The binder covers a largely helical face of the NifU C-terminal domain-containing protein of the NIF FeS cluster assembly system. Valine, leucine, isoleucine and tyrosine side chains form a hydrophobic patch there, bordered by charged residues. All structures here are models, and every reported rise or fall in binding is a computational estimate rather than a measurement.

The target: MQDKVKDVLDKVRPYLVRDGGNVELVGIEGGTVKVKLVGACAGCPHSQMTLKNGIEKILKQEIPEVTEVVAV

The starting nanobody: QVQLQESGGGLVQAGGSLRLSCAASGRTSDIFAVGWFRQAPGKEREFVAAIDLLFGNTKYVDSVKGRFTISRDNSKNTVYLEMNSLKPEDTAVYYCGAERHFFGDNEGPEEYDYWGQGTQVTVSS

The predicted pose of the binder on its target:
């Protein structure tokens, strides 16, 4: 599961970097994926909750074993 | 900057088929997903189908499932909507839109950053 999570995060990272942000995998415990949202977009209208929910949607879509994503 | 151009609309009898094309140009690497929407006179723009360009996941409104297929030609930066078993209620102007962000709702038109000019589809009984 960890390799699949890294692959998905790598694919979405350019969209975050485009807006001045990034995402780091912190850890995986059971079905919970812990991420760190970096560089919160100055001038970007998006909240960390909006970004976390978008990442969670994609991870659950691509990796059925993922049950939630939390931002640390 | 992205530009979208729809094509493939026209007049067809009920039960017939059409294939719509959405050609993207400009900074196409800026696009996460492409969606098809339709708008009949006096109605709100309605979600039809979407495909994300990164993972290939598709989504359809229930009324078109099994009849419409969305797909992408990676070599041409073009997204297609194959419409089969067409019905008079499918009559509308069809718009393609492009969504820049992965965290948006693919079904909400407000989440789409770029739009084409539309192509008319008319299904006669």
């Amino acid at each position: 599961m960890q390799d699949k999570v890294k692959d998905v995060l790598d694919k979405v990272r350019p969209y975050l970097v485009r807006d001045g942000g990034n995402v780091e995998l912190v850890g995986i415990e059971g079905g919970t994926v812990k991420v760190k949202l970096v560089g919160a977009c100055a001038g970007c209208p998006h909240s960390q909750m909006t970004l976390k929910n978008g990442i969670e949607k994609i991870l659950k879509q691509e990796i059925p074993e993922v049950t939630e994503v939390v931002a640390v | 900057q992205v530009q979208l151009q729809e094509s493939g609309g026209g007049l067809v009898q009920a039960g017939g088929s059409l294939r719509l094309s959405c050609a993207a140009s400009g900074r196409t690497s800026d696009i996460f997903a492409v969606g098809w929407f339709r708008q009949a006179p006096g109605k709100e723009r309605e979600f039809v189908a979407a495909i994300d360009l990164l993972f290939g996941n598709t989504k359809y409104v229930d009324s078109v499932k099994g009849r419409f297929t969305i797909s992408r030609d990676n070599s041409k930066n073009t997204v297609y909507l194959e419409m089969n078993s067409l019905k008079p209620e499918d009559t509308a102007v069809y718009y393609c839109g492009a969504e820049r962000h992965f965290f948006g709702d693919n079904e909400g038109p407000e989440e789409y950053d770029y739009w084409g000019q539309g192509t008319q589809v008319t299904v006669s009984s």

Numbering is sequential along each chain, not by an antibody scheme. The binder's CDR3 lays Phe102 across the patch, with Phe103 beside it. From CDR2, Phe55 covers the end near target Val8, while CDR1 meets target Tyr15 and Arg18. Each trial mutates the binder and is compared with the baseline, the best design so far.

## Trial 1

Leu54 to Thr in CDR2, with Arg100 to Ile in CDR3, improves predicted affinity over the starting design. Thr54 still lies against target Lys11 and adds a hydrogen bond to target Tyr15. Ile100 keeps the packing and backbone hydrogen bond with target Arg18, without bringing a second positive charge close to it. Either change could account for the gain, and both enter the baseline.

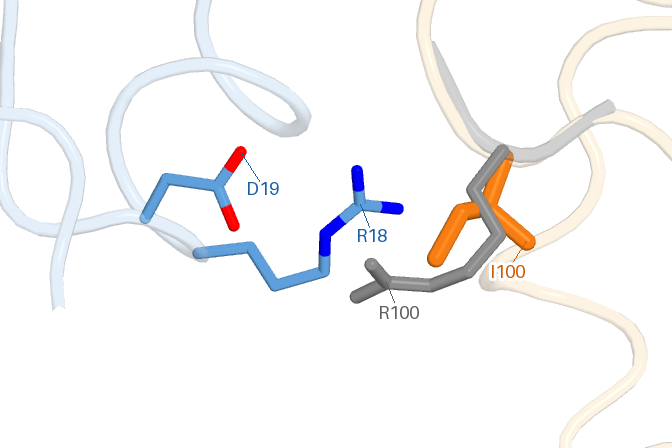
Arg100 to Ile near target Arg18 and Asp19, with the old side chain gray, the new one orange and target residues blue. In every panel, a dashed line is a polar contact in that particular model; only those that persist from model to model count as bonds in the text.

## Trial 2

The way I see it, Phe32 to Trp in CDR1, with Gly108 to Arg in CDR3, is a gain for predicted binding. The larger indole keeps target Tyr15 and extends to Ile58. Arg108 has no lasting target contact, so the extra hydrophobic coverage is the likelier explanation. Both are carried forward.

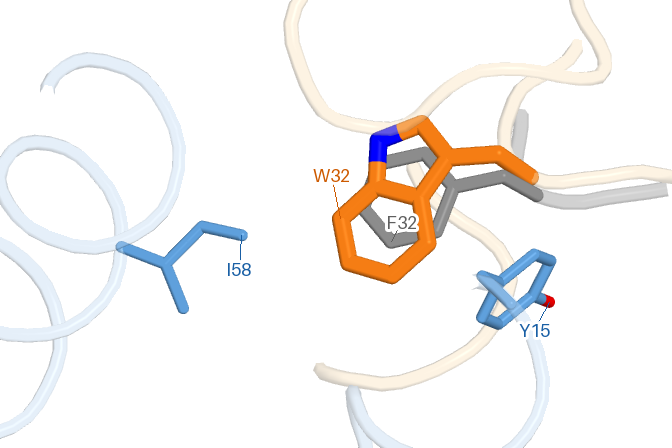
Phe32 to Trp beside target Tyr15 and Ile58.

## Trial 3

In silico, Phe55 to Lys with Ile100 to Val lowers affinity sharply, and the binder cannot be placed reliably. Phe55 normally rests on target Val8, Lys11, Ile58 and Glu62. Lysine removes that ring and puts a positive charge near target Lys11, probably a greater disturbance than trimming Ile100. The baseline stands.

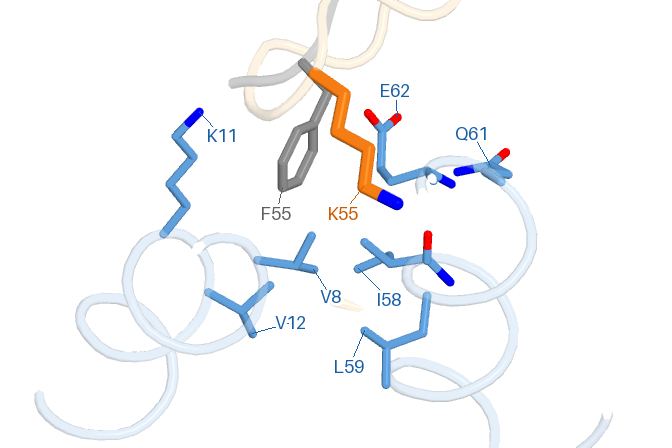
Phe55 to Lys, overlaid on the earlier pose, near target Val8, Lys11, Ile58 and Glu62.

## Trial 4

So, Ile31 to Leu with Phe102 to Leu, versus the baseline: the variant is predicted to bind far more weakly. Leu31 preserves the backbone hydrogen bond to target Tyr15. Leu102 holds target Val12, Tyr15 and Leu16 but gives up Gly54, Ile55 and Ile58, and binder Phe103 shifts toward the vacancy. Leucine seems too small to span the patch.

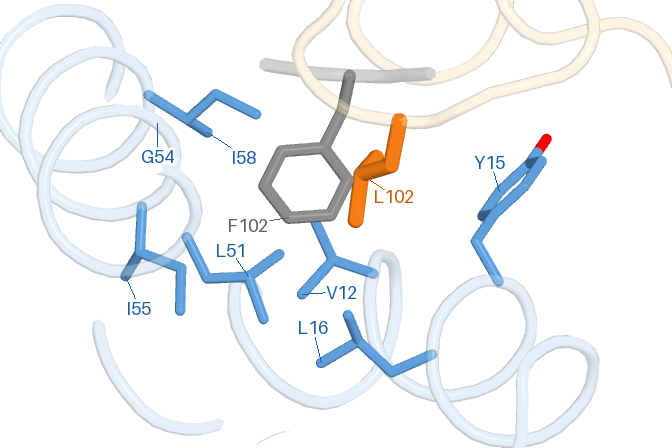
Phe102 to Leu among target Val12, Tyr15, Leu16, Ile55 and Ile58.

## Trial 5

Phe55 to Asp with Phe103 to Tyr is likely a major setback, with no dependable pose. Aspartate would put a carboxylate against hydrophobic surface near target Glu62, while tyrosine adds a hydroxyl to the ring lying on target Thr50 and Leu51. Either could be costly.

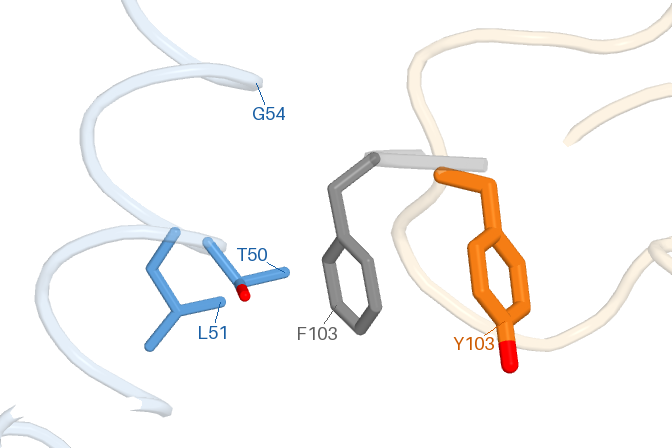
Phe103 to Tyr, overlaid on the earlier pose, beside target Thr50, Leu51 and Gly54.

## Trial 6

For Trp32 back to Phe, with Phe102 to Leu, predicted affinity falls far below the baseline. Phe32 still reaches target Tyr15 and Ile58, but Leu102 retains only Ile58. Leucine again covers just part of the patch, which points to position 102.

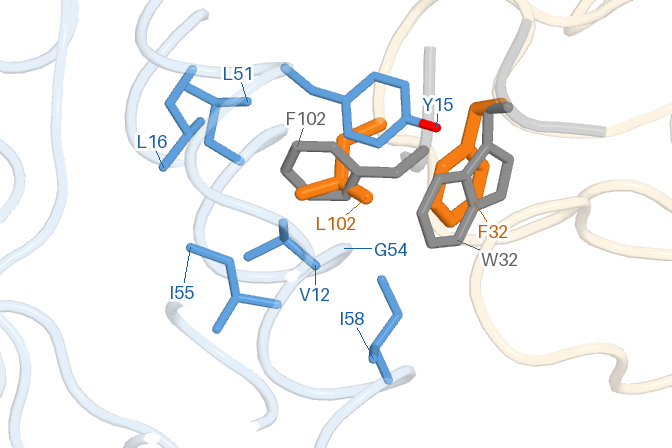
Phe102 to Leu and Trp32 to Phe around target Val12, Tyr15, Leu16 and Ile58.

## Trial 7

I read Asn57 to Leu in CDR2, with Gly104 to Phe in CDR3, as a heavy loss for predicted binding. Leu57 trades a hydrogen bond to target Glu62 for packing on target Lys57, Ile58 and Gln61. Phe104 meets target Gly54 and Ile58 but loses glycine's backbone bond to target Lys57. Binder Phe102 also leaves target Tyr15, so the added bulk may disturb the existing fit.

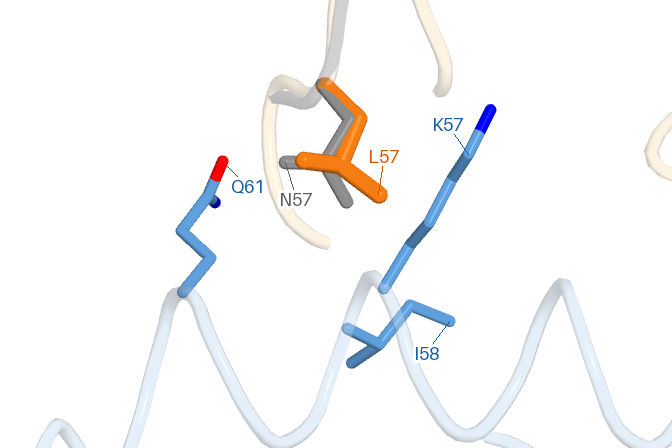
Asn57 to Leu near target Lys57, Ile58 and Gln61, with the old binder overlaid on the new pose.

## Trial 8

Computed affinity declines steeply with Trp32 to Tyr and Phe103 to Ile. The first shrinks the ring on target Tyr15 and Ile58, and the second removes the ring on target Thr50 and Leu51. Without a trustworthy pose, I cannot say which matters more.

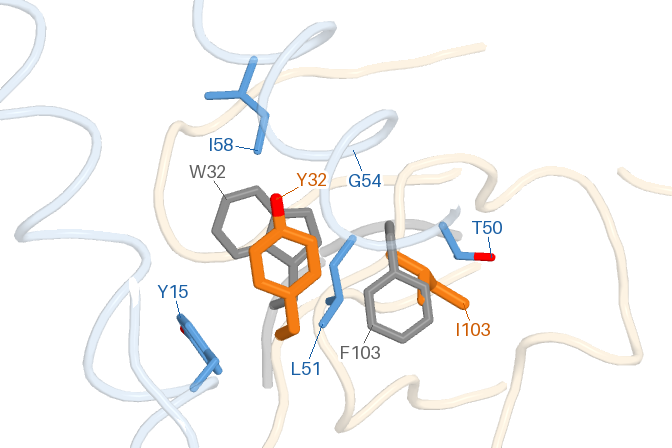
Phe103 to Ile and Trp32 to Tyr, with target Tyr15, Thr50, Leu51 and Ile58.

## Trial 9

Against the baseline, Thr54 back to Leu with Phe103 to Tyr is expected to bind much more weakly. Leu54 still touches target Lys11, and Tyr103 keeps target Thr50 and Leu51 while hydrogen bonding to Asp19. However, binder Phe55 loses target Val8, and binder His101 swaps its bond with target Arg18 for one with Asp19. The new polar contacts apparently do not compensate.

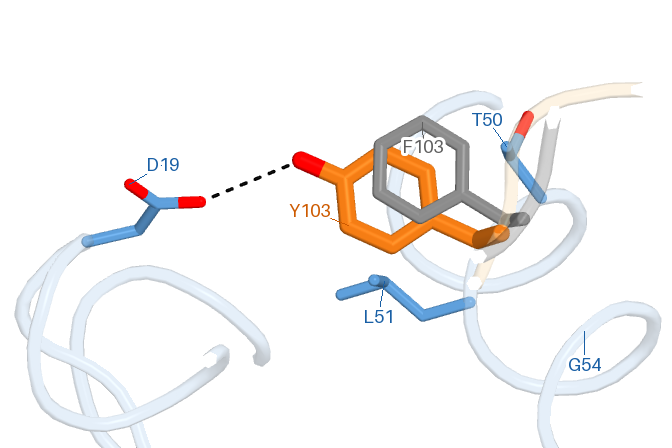
Phe103 to Tyr near target Asp19, Thr50 and Leu51.

## Trial 10

Trp32 to Leu with Thr54 to Glu is likely a severe setback, and no clear binding mode emerges. Glutamate might look a natural partner for target Lys11, but nothing shows that pair forming. Leucine also offers target Tyr15 and Ile58 much less surface than the indole.

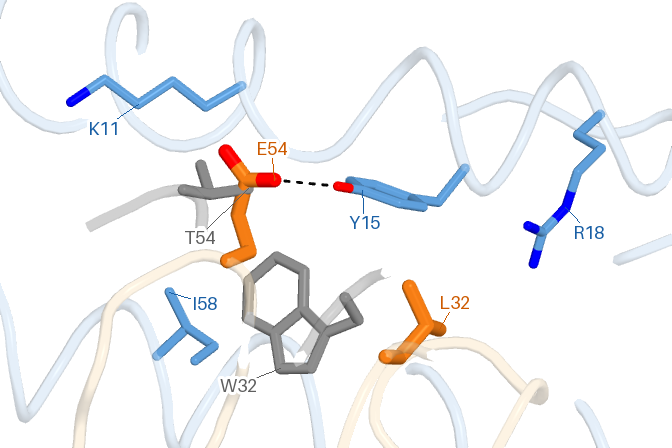
Trp32 to Leu and Thr54 to Glu, with target Lys11, Tyr15, Arg18 and Ile58.

## Trial 11

Phe102 to Tyr with Gly104 to Ser brings a large decline in predicted affinity. Tyr102 hydrogen bonds to target Asp19 and leaves target Val12, Gly54, Ile55 and Ile58, as though the hydroxyl draws the ring toward the polar rim. Ser104 loses the backbone bond to target Lys57.

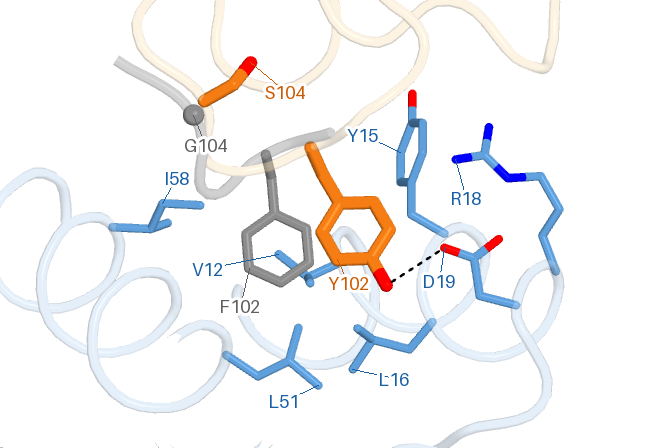
Phe102 to Tyr and Gly104 to Ser, with target Val12, Tyr15, Leu16, Asp19 and Ile58.

## Trial 12

To my eye, Phe102 to Arg with Phe103 to Tyr is a serious loss for modelled binding. The binder's position becomes uncertain. In the old pose, arginine would bring a charge in among target Val12, Leu16 and Ile55, a plausible problem even without the neighboring tyrosine.

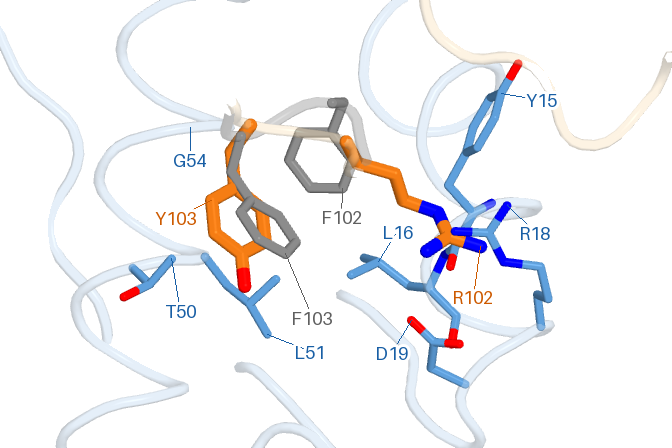
Phe102 to Arg and Phe103 to Tyr, overlaid on the earlier pose, near target Tyr15, Leu16, Asp19 and Leu51.

## Trial 13

In silico, affinity drops far below the baseline with Phe55 to Ser and Gly104 to Ala, and the pose is unresolved. Serine cannot replace a ring spanning target Val8 and Ile58. Alanine may also constrain the backbone that bonds to target Lys57.

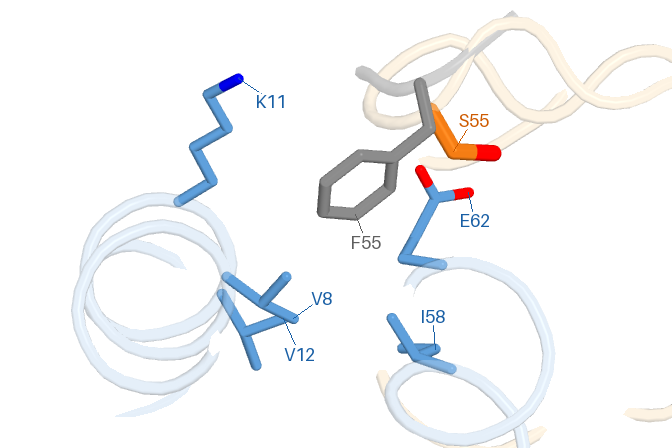
Phe55 to Ser, overlaid on the earlier pose, near target Val8, Lys11, Ile58 and Glu62.

## Trial 14

Set Ile100 to Leu with Phe102 to Met against the baseline, and the variant is predicted to bind far less tightly. Leu100 keeps the backbone bond to target Arg18. Met102 reaches target Val12, Leu16 and Ile58 but misses Tyr15, Gly54 and Ile55. Hydrophobicity alone seems insufficient without the ring's breadth.

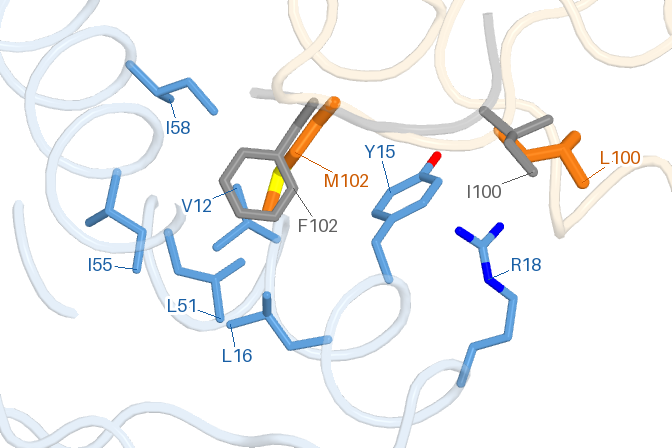
Phe102 to Met and Ile100 to Leu, with target Val12, Leu16, Arg18 and Ile58.

## Trial 15

Ile100 to Ser with Phe103 to Leu is likely a large step backward. Yet Ser100 keeps the backbone bond to target Arg18, and Leu103 still lies on target Thr50 and Leu51. The contacts leave this drop unexplained.

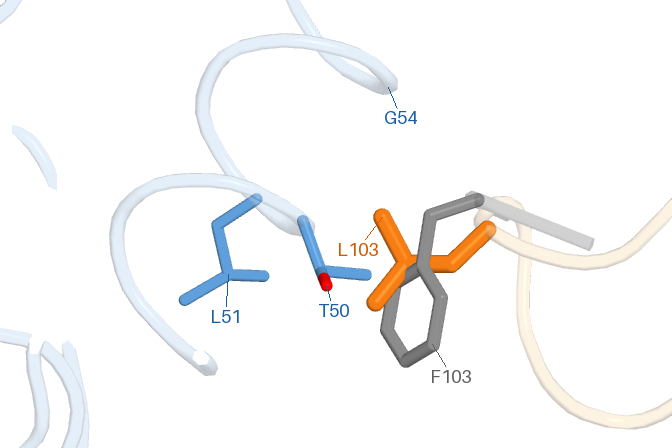
Phe103 to Leu beside target Thr50, Leu51 and Gly54.

## Trial 16

With Thr54 to Ile and Phe55 to Trp, predicted affinity declines sharply and no convincing pose is found. These CDR2 neighbors both sit against target Lys11, and enlarging them together may crowd that helix.

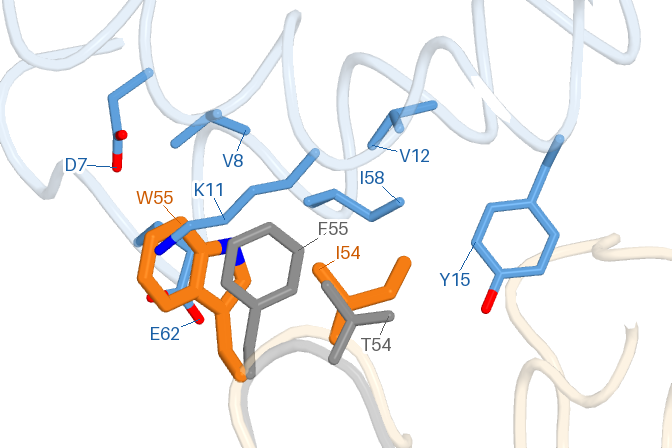
Phe55 to Trp and Thr54 to Ile, overlaid on the earlier pose, near target Val8, Lys11, Tyr15 and Ile58.

## Trial 17

As I see it, Thr54 to Asp with Ile100 to Tyr costs a great deal of predicted binding. The model cannot place the binder with confidence. An acid near target Lys11 again brings no evident benefit, though the bulky ring near target Arg18 could equally be responsible.

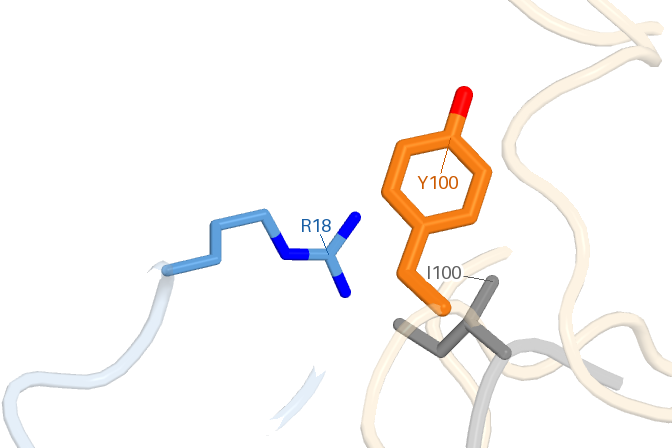
Ile100 to Tyr beside target Arg18.

## Trial 18

In silico, Asn106 to Glu with Glu111 to Asp, both in CDR3, improves affinity over the baseline. Asn106 has no stable target contact, whereas Glu106 forms a salt bridge with target Lys57. Position 111 stays out of contact. The bridge is the probable source of the gain, added at the rim without replacing any packing residue. Both mutations join the baseline.

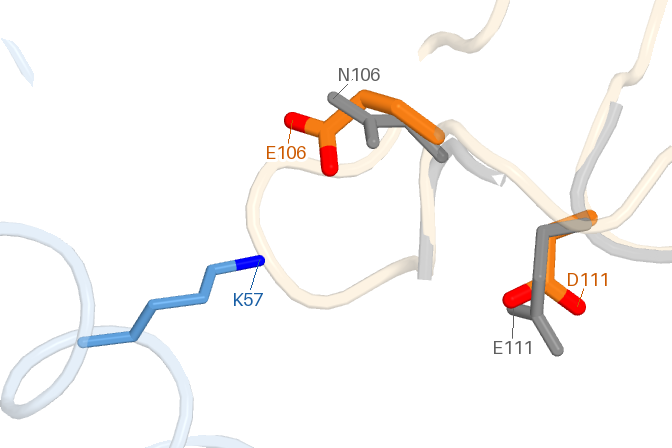
Asn106 to Glu and Glu111 to Asp, with target Lys57.

## Trial 19

Compared with this new baseline, Glu99 to Ile with Phe103 to Tyr is predicted to bind more weakly. Position 99 has no steady target contact either way. Tyr103 keeps target Thr50 but moves from Leu51 to Met49 and Asn53, while binder Phe102 loses target Val12 and Leu51. That looser central packing may explain the decline, and neither mutation is kept.

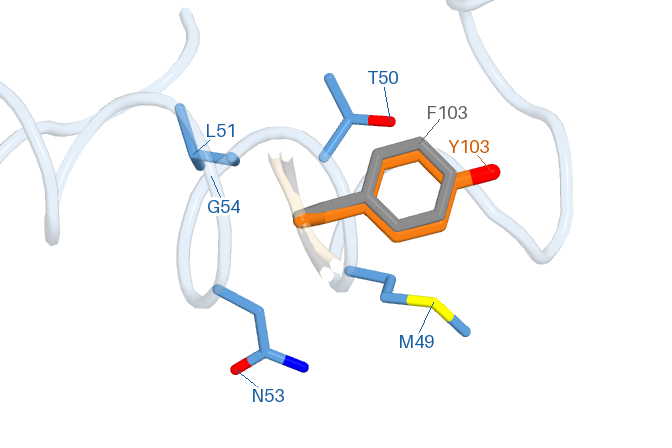
Phe103 to Tyr among target Met49, Thr50, Leu51 and Asn53.

## The resulting design

The best design comes from trial 18, carrying Trp32, Thr54, Ile100, Glu106, Arg108 and Asp111. It is predicted to bind far better than the start, with moderate confidence in the interface.

Its sequence: QVQLQESGGGLVQAGGSLRLSCAASGRTSDIWAVGWFRQAPGKEREFVAAIDLTFGNTKYVDSVKGRFTISRDNSKNTVYLEMNSLKPEDTAVYYCGAEIHFFGDEERPEDYDYWGQGTQVTVSS

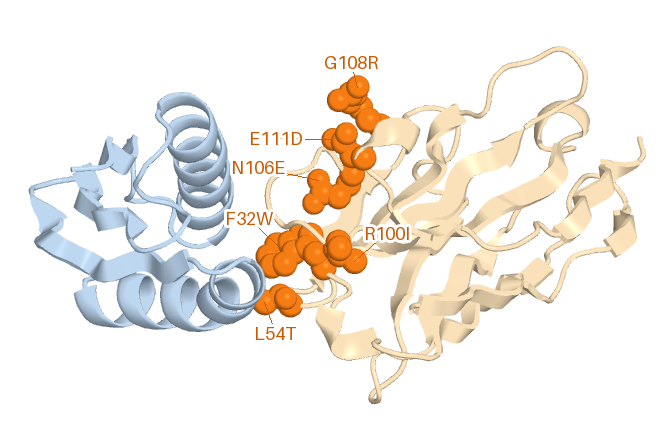
The final complex, with the target pale blue, the binder pale orange and side chains that differ from the start as orange spheres.

Mutations always come in pairs here, so individual preferences are inferences. The predictions favor an aromatic core on the binder: Phe102 across the patch from target Val12 to Ile58, Phe103 on target Thr50 and Leu51, Phe55 on target Val8 and Lys11, and Trp32 over target Tyr15 and Ile58. Every variant replacing one of the three phenylalanines fares worse, even with another hydrophobic or aromatic residue.

At the rim, they favor a small, neutral Thr54 by target Lys11, an uncharged Ile100 by target Arg18, and Asn57 bonding to target Glu62. Target Lys57 is best served by Gly104's backbone and the carboxylate of Glu106. They argue against charges or hydroxyls in the core, and against giving up established packing for a new hydrogen bond.